The target is a SPOUT methyltransferase from Peptostreptococcaceae.

Target sequence: MNITIYQKRINNELFKPLKTEYINRIKKYCNINIQNEIFSIQNKQYFIRISKKANTISSTDFADKISSILTSGYSNIVFLTGDIISSHDDFEISVTKLKTSYEMEIIMLLEQIYRAFKINNNEVYHK

Starting nanobody, numbered sequentially along the chain: EVQLVESGGGVVQPGGSLRLSCVASRILTDGNQIAWYRQTPGNQRDWLATILGTGATKYADSVKGRFTVSRDNAKNTVYLQMNSLRPEDTALYYCRDNFYIYWGQGTLVTVSS

Folding the sequences together gives this model.
Amino acid sequence: MNITIYQKRINNELFKPLKTEYINRIKKYCNINIQNEIFSIQNKQYFIRISKKANTISSTDFADKISSILTSGYSNIVFLTGDIISSHDDFEISVTKLKTSYEMEIIMLLEQIYRAFKINNNEVYHK
Amino acid sequence: EVQLVESGGGVVQPGGSLRLSCVASRILTDGNQIAWYRQTPGNQRDWLATILGTGATKYADSVKGRFTVSRDNAKNTVYLQMNSLRPEDTALYYCRDNFYIYWGQGTLVTVSS
Repeated sequence: MNITIYQKRINNELFKPLKTEYINRIKKYCNINIQNEIFSIQNKQYFIRISKKANTISSTDFADKISSILTSGYSNIVFLTGDIISSHDDFEISVTKLKTSYEMEIIMLLEQIYRAFKINNNEVYHK
Repeated sequence: EVQLVESGGGVVQPGGSLRLSCVASRILTDGNQIAWYRQTPGNQRDWLATILGTGATKYADSVKGRFTVSRDNAKNTVYLQMNSLRPEDTALYYCRDNFYIYWGQGTLVTVSS
């Protein structure tokens, strides 16, 4: 399974070590990458928009969502953040009701992806 | 399991209107996001519109201004109001539950000149 996060370009180096840490944790479960532009159409992709227009969901529902995408025959989960344009979104969630910086939103998304894999593998993650 | 049943398809003349219904077999909640798609023979299903649990809506450029999606949670139903119909709107119309990734059986819309 592949996860791609499309994000706008970020010049703030303060967040880079934390992004790298969560990406490295997630790599134990799947291929993950961050891109700034949509370049190609890949095999069956599932698009999730991260926005404030949608409801939040629980971490367990998010884990269930990732599992359901896999069992429905998708090989790629694509998270669309910021104002990245796509032809359509398959699902849309907010990571928090609170206003946050864009960089913090990306970190929160990464942490929740990691937590979802821990939940789906029956592993403990509350530190 | 969730079952979705579309209805309201039929034959209509150009410029006409139809309202499609998508009825769910279980109660729709704020977590359910329902989308409408359409398909012509030999082609992939094209996304048309989505309604979120918050009530927020999104539309494909091809139908924006002509189609309106709405929901009635008390009836477990999502509607697609289609106005100013054109021959190119002729297709099999599906609804999908985006959370669980379930499809309905489809309802046929024919716009004949």

The structures and outcomes here all come from computer prediction, and none has been measured at the bench.

We begin with T50I+L52T, both in the nanobody's CDR2, and the modelled interface deteriorates. In the starting design, which is our reference, Thr50 only grazes the target's Asp89, while Leu52 packs against the target's Ala54 and Glu92. The mutant cannot be placed on the target with confidence, so we have no new contacts to read. Trading leucine for a shorter, more polar threonine could cost that packing, but the two edits arrive together and either may be responsible.

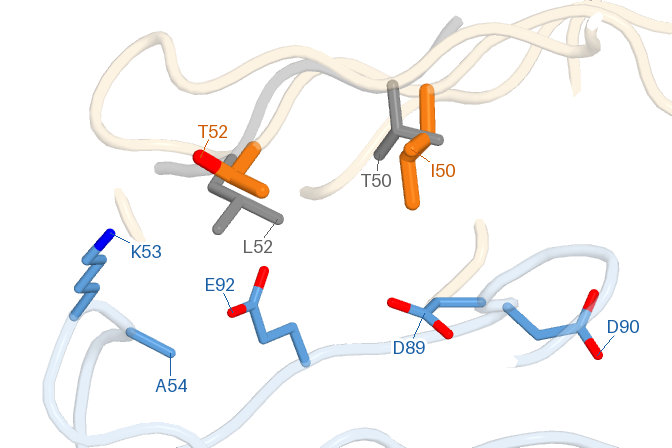
T50I+L52T near target Lys53, Ala54, Asp89 and Glu92, with old side chains in gray, new ones in orange and target residues in blue. In every panel, a dashed line is a polar contact in that particular model; only those that persist from model to model count as bonds in the text.

Next comes G53T+N98R+I101L, which is computed to be unfavorable. Binder Gly53 in CDR2 has just a glancing contact with target Asn55, but the two CDR3 residues are well engaged. Asn98 hydrogen bonds through its backbone to target Tyr46 and Lys65, bonds to the backbone of target Asp90 and packs against that residue. Ile101 rests on the target's Tyr46, Ile69, Ser72 and Tyr74. Again no reliable pose emerges, and we cannot divide the blame.

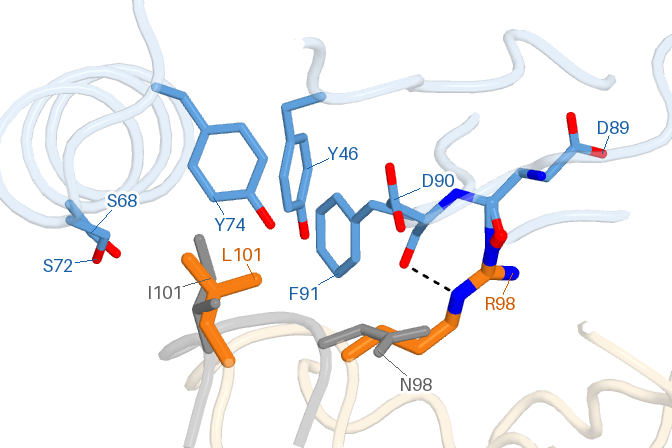
N98R and I101L with target Tyr46, Ser72, Tyr74 and Asp90.

With I101V alone, predicted binding is reduced. Valine is isoleucine minus one methylene, and yet the model no longer settles on a convincing complex. Perhaps it fills less of the patch around target Tyr46 and Ile69 while offering no other kind of interaction in return.

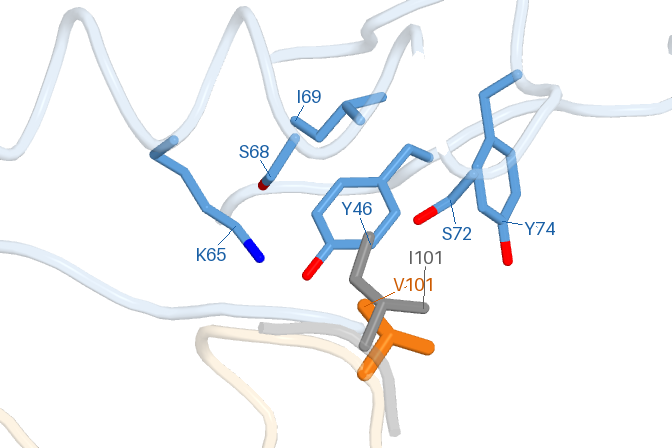
I101V beside target Tyr46, Ile69, Ser72 and Tyr74.

The mutant L52I+N98R ranks lower as well, and its position on the target is uncertain. Isoleucine moves the branch of binder Leu52 closer to the backbone, and arginine puts a long, charged chain where the compact Asn98 sat. Arginine might look attractive beside the target's Asp89 and Asp90, but neither mutant carrying it has gained anything. We have not seen it alone, so that remains a suspicion. The starting design is still the reference.

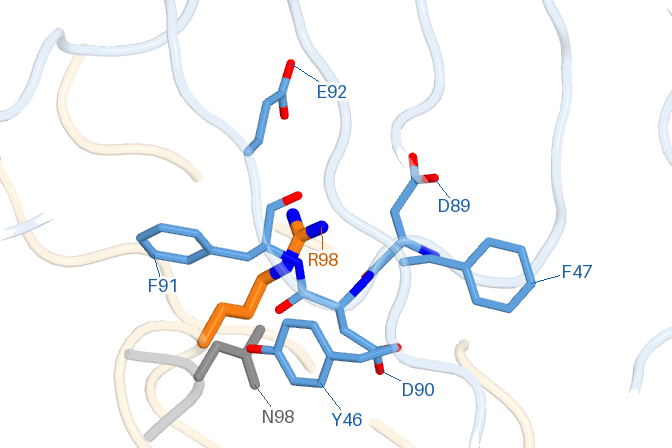
N98R with target Tyr46, Asp89, Asp90 and Phe91.

Now take F99W in CDR3: the modelled interface improves. Binder Phe99 packs against the target's Lys65 and Phe91 and makes a backbone hydrogen bond to Lys65. Tryptophan keeps all of that and extends the packing to target Ile57 and Asp61. The likely explanation is that the larger indole ring covers surface that a phenyl ring cannot reach. Elsewhere, binder Lys58 is no longer close to the like-charged target Arg49. This mutant becomes the reference.

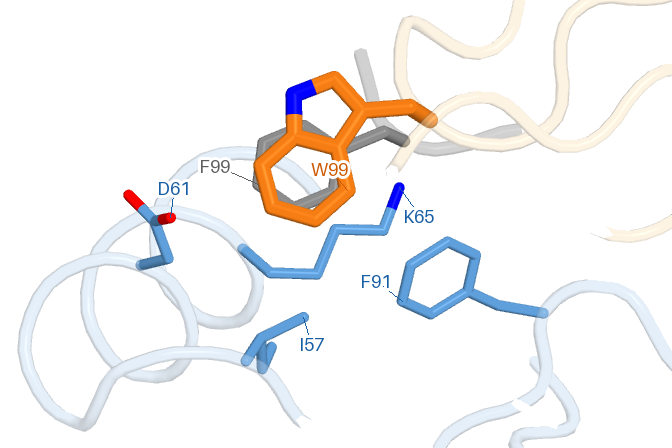
F99W among target Ile57, Asp61, Lys65 and Phe91.

On that background, A56D in CDR2 leaves predicted binding essentially unchanged. The alanine just brushes target Lys53, and the aspartate does the same. An acid near a lysine invites us to expect a salt bridge, but none forms, and binder Lys58 is back near target Arg49. The reference keeps its alanine.

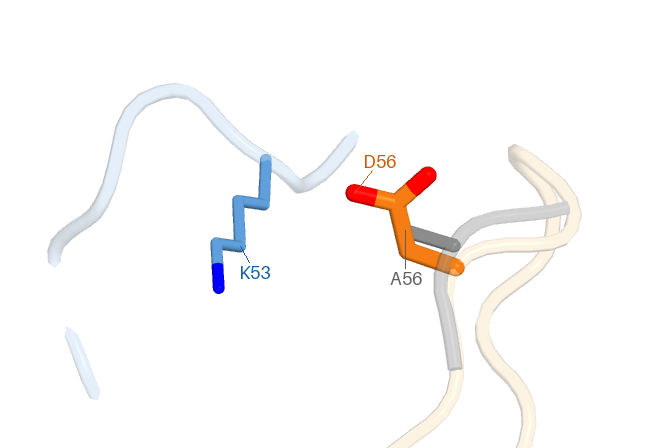
A56D next to target Lys53.

L52W is expected to reduce affinity sharply. In the current reference, binder Leu52 lies against the target's Lys53, Ala54 and Glu92, and with tryptophan there the model finds no trustworthy pose. So the side chain that helps at position 99 does not transfer here. Presumably this spot suits the shape of leucine and cannot comfortably take a broad, rigid ring.

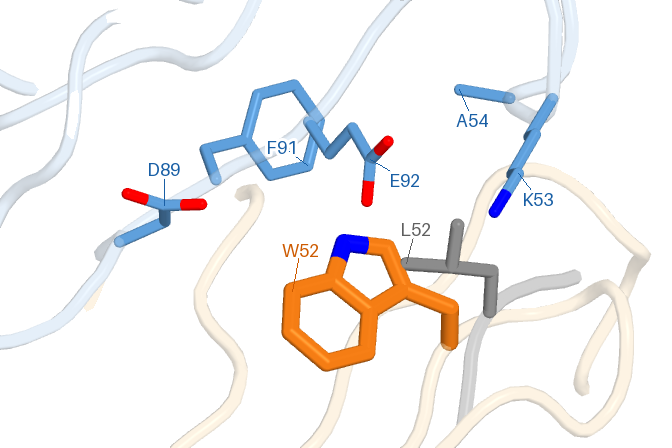
L52W with target Lys53, Ala54 and Glu92.

Two residues along, T54D makes the modelled interface deteriorate badly. Binder Thr54 hydrogen bonds to the backbone of target Lys53 and packs against target Ala54 and Asn55. The mutant gives no dependable complex to inspect, but the chemistry suggests a reason. Threonine has a hydroxyl that can donate to a backbone carbonyl and a methyl group for packing, and aspartate supplies neither.

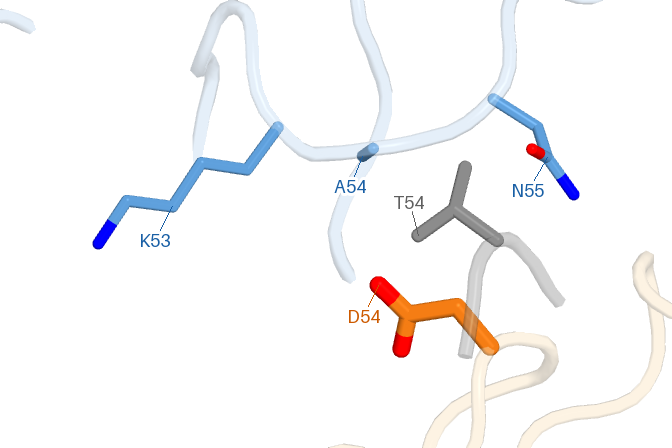
T54D at the target loop of Lys53, Ala54 and Asn55.

The pair G31Q+A56D is computed to be favorable. In CDR1, Gly31 has no side chain and hardly meets target Phe91, whereas glutamine reaches out to hydrogen bond with target Asp61. Binder Asp56 still only skims target Lys53, and binder Lys58 again sits near target Arg49. Since A56D alone made no difference on this same reference, the glutamine is the probable source of the gain. Both edits are carried forward, alongside Trp99.

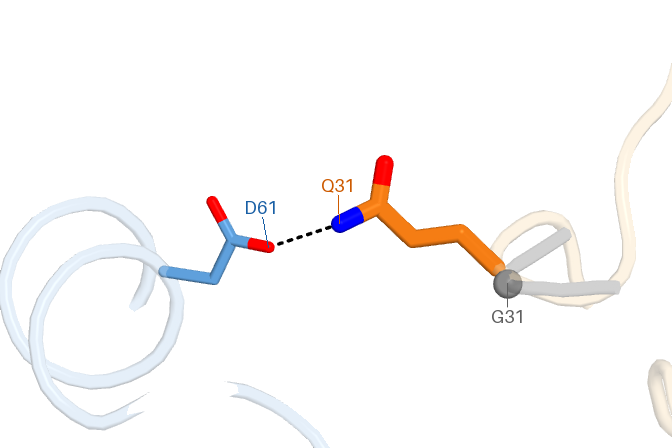
G31Q and target Asp61.

We return to CDR3 with I101D, and predicted binding is improved. The isoleucine's packing on target Ile69, Ser72 and Tyr74 is given up. Aspartate stays against target Tyr46, adds a hydrogen bond to it and forms a salt bridge with target Lys65. Around it, binder Arg96 loses its hydrogen bond to target Tyr74 but packs on target Asp90, while binder Asp56 and Trp99 pack on target Lys53 and Ile57, respectively.

Compare this with valine. Both edits shrink the side chain, but only aspartate can make use of the tyrosine hydroxyl and the lysine charge, which seems to more than repay the lost hydrophobic contact. Asp101 joins the reference.

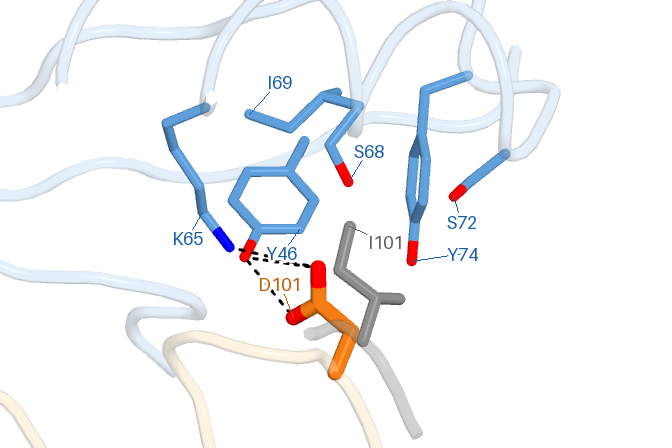
I101D with target Tyr46, Lys65, Ile69, Ser72 and Tyr74.

Changing CDR3 further with N98K+W99L+D101E gives a mutant that ranks lower. Lysine at 98 loses the backbone hydrogen bond to target Tyr46, and bonds to the backbone of target Asp89 in place of Asp90. Leucine at 99 holds on to target Phe91 and the backbone bond to Lys65, but no longer covers Ile57 and Asp61. Glutamate at 101 keeps target Tyr46 and misses the salt bridge to Lys65.

Binder Trp47 and Arg96 also lose their packing on target His88 and Asp90, and new CDR1 contacts with target Asn55 and Thr56 evidently do not compensate. Each edit gives something up, so we cannot single one out, and none is kept.

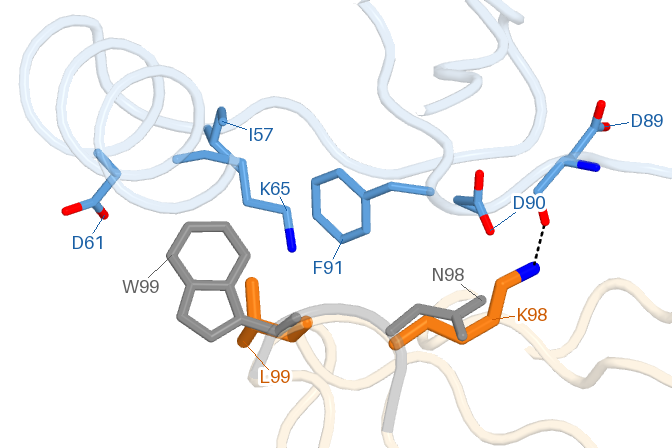
N98K and W99L with target Ile57, Asp61, Lys65, Asp89, Asp90 and Phe91.

Q33Y+K58R+N98I touches all three CDRs and is computed to be strongly unfavorable. Binder Gln33 packs on target Phe91 and Glu92 and hydrogen bonds to the Glu92 backbone. Binder Lys58 forms salt bridges with target Asp89 and Glu92, and Asn98 bonds to the backbone of target Asp90. The mutant has no credible pose. Arginine preserves the charge, but tyrosine and isoleucine both remove an amide that may be needed against the target's backbone. Which edit matters most is unresolved.

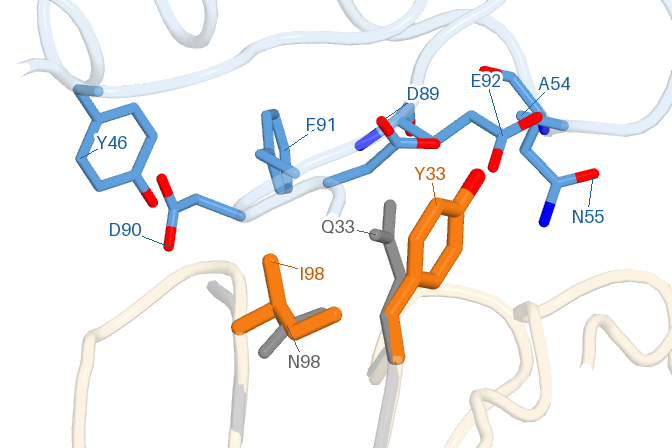
Q33Y and N98I, laid onto the reference's pose, with target Tyr46, Asp90, Phe91 and Glu92.

For L52Y, predicted binding is greatly reduced. Here we do get a pose, and locally it looks good: tyrosine packs on target Lys53, Ala54 and Glu92, as leucine does, and adds a hydrogen bond to Glu92. Binder Thr54, Thr57 and Arg96 gain hydrogen bonds too. However, binder Lys58 loses its salt bridge to target Glu92, and the framework residue Trp47 comes off target His88. The ring may be displacing its neighbors, although the contacts do not really account for so large a drop. A longer list of interactions need not mean a better design.

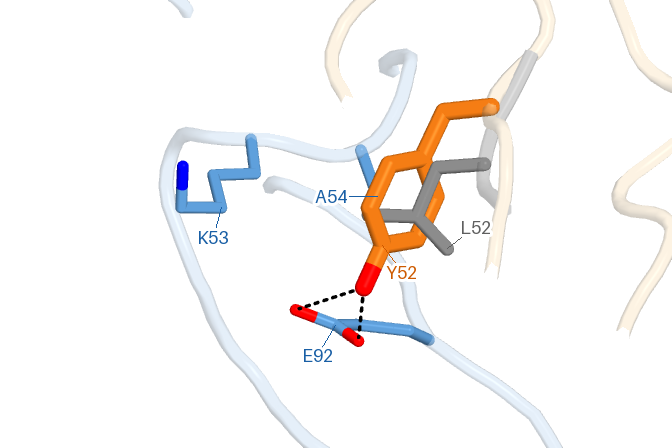
L52Y against target Lys53, Ala54 and Glu92.

T54D comes up again, now on the updated reference, and once more ranks far lower. This time we can see the complex. Aspartate makes only a marginal contact with target Lys53, and threonine's backbone-directed hydrogen bond and its packing on target Ala54 and Asn55 are gone. Binder Leu52 loses target Ala54 as well. That supports the idea that Thr54 holds this part of CDR2 against the target's loop.

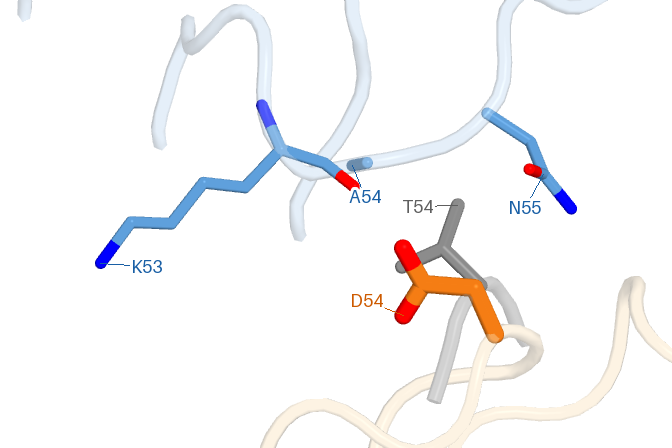
T54D with target Lys53, Ala54 and Asn55.

With L52M, the modelled interface deteriorates severely. Methionine is hydrophobic and close to leucine in size, yet it retains only target Glu92 and lets go of Lys53 and Ala54. Avoiding a bulky ring is therefore not enough. Leucine's forked end appears to span this site in a way that an unbranched, flexible chain does not.

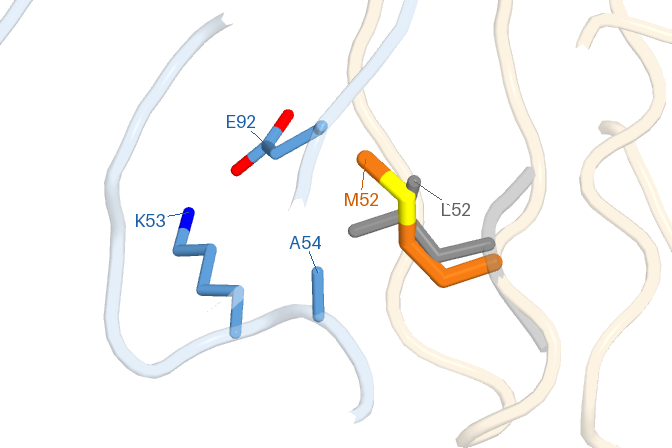
L52M beside target Lys53, Ala54 and Glu92.

L52F+R96Y is also expected to reduce affinity by a wide margin, and the model cannot dock it convincingly. Phenylalanine puts another ring at binder position 52, while tyrosine removes the CDR3 arginine that packs on target Asp90 and forms a salt bridge with it. Either change could be costly, and this mutant does not separate them. The reference stands.

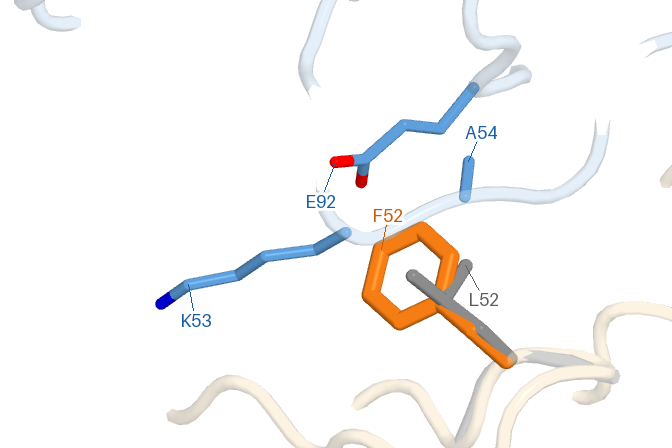
L52F, laid onto the reference's pose, with target Lys53, Ala54 and Glu92.

Then we have D30K+Q31P+D56E, which is expected to enhance affinity. Binder Asp30, which in the starting design made a backbone hydrogen bond to target Asn55 and still does in the reference, becomes a lysine that packs on target Asp61 and forms a salt bridge with it. Binder Gln31, by now only faintly in touch with Asp61, becomes a proline that packs on target Ile57 and Phe91. Glutamate at 56 lies against target Lys53 as the aspartate did.

A reasonable reading is that CDR1 now matches its surroundings better, with a positive charge facing the acid and a nonpolar ring facing the hydrophobic residues. No edit was tested alone, so the credit is shared, and all three are kept.

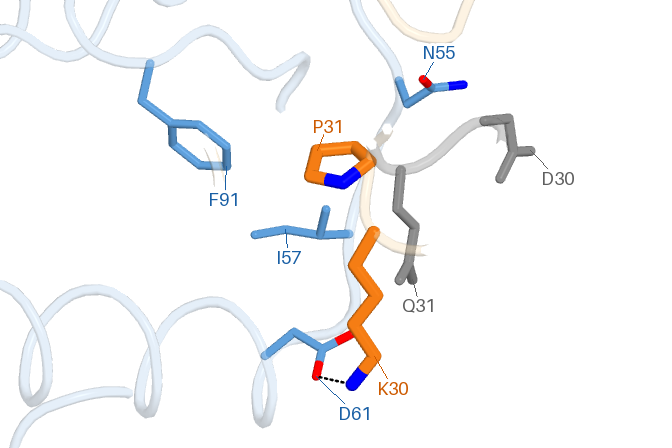
D30K and Q31P with target Asn55, Ile57, Asp61 and Phe91.

That mutant is the best design of the run. It differs from the start by D30K+G31P+A56E+F99W+I101D, ranks far higher, and has a confidently predicted interface.

Its sequence: EVQLVESGGGVVQPGGSLRLSCVASRILTKPNQIAWYRQTPGNQRDWLATILGTGETKYADSVKGRFTVSRDNAKNTVYLQMNSLRPEDTALYYCRDNWYDYWGQGTLVTVSS

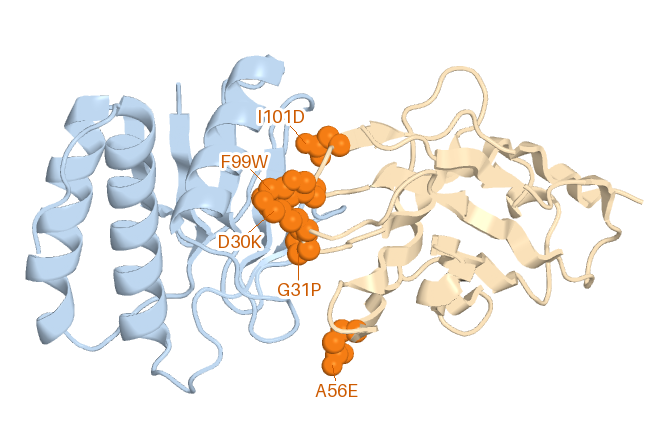
The whole final complex, with the target in pale blue, the binder in pale orange and the side chains that differ from the start as orange spheres.

So what does this target want from a binder? The predictions favor tryptophan at binder position 99, spread over target Asp61, Lys65 and Phe91, and aspartate at 101, engaging target Tyr46 and Lys65. Each has the support of a single-edit mutant. In CDR1, they favor lysine at 30 facing target Asp61 and proline at 31 against target Ile57 and Phe91, as part of a combination. Binder position 56 looks tolerant.

Against the target loop from Lys53 to Asn55, the predictions favor keeping the binder's Leu52 for its shape and Thr54 for its hydroxyl and methyl. Along the target stretch from His88 to Glu92, the design retains the amides of Gln33 and Asn98, the positive charges of Lys58 and Arg96, and the packing of Trp47. The evidence there is weaker, since Trp47 was never edited and the others changed only in combinations.

The predictions argue against aromatic rings or methionine at binder position 52, aspartate at 54 and valine at 101, and no mutant that replaced Asn98 came out ahead. In these models, a charge pays off when it reaches a partner, and a larger side chain when it finds more surface without dislodging its neighbors.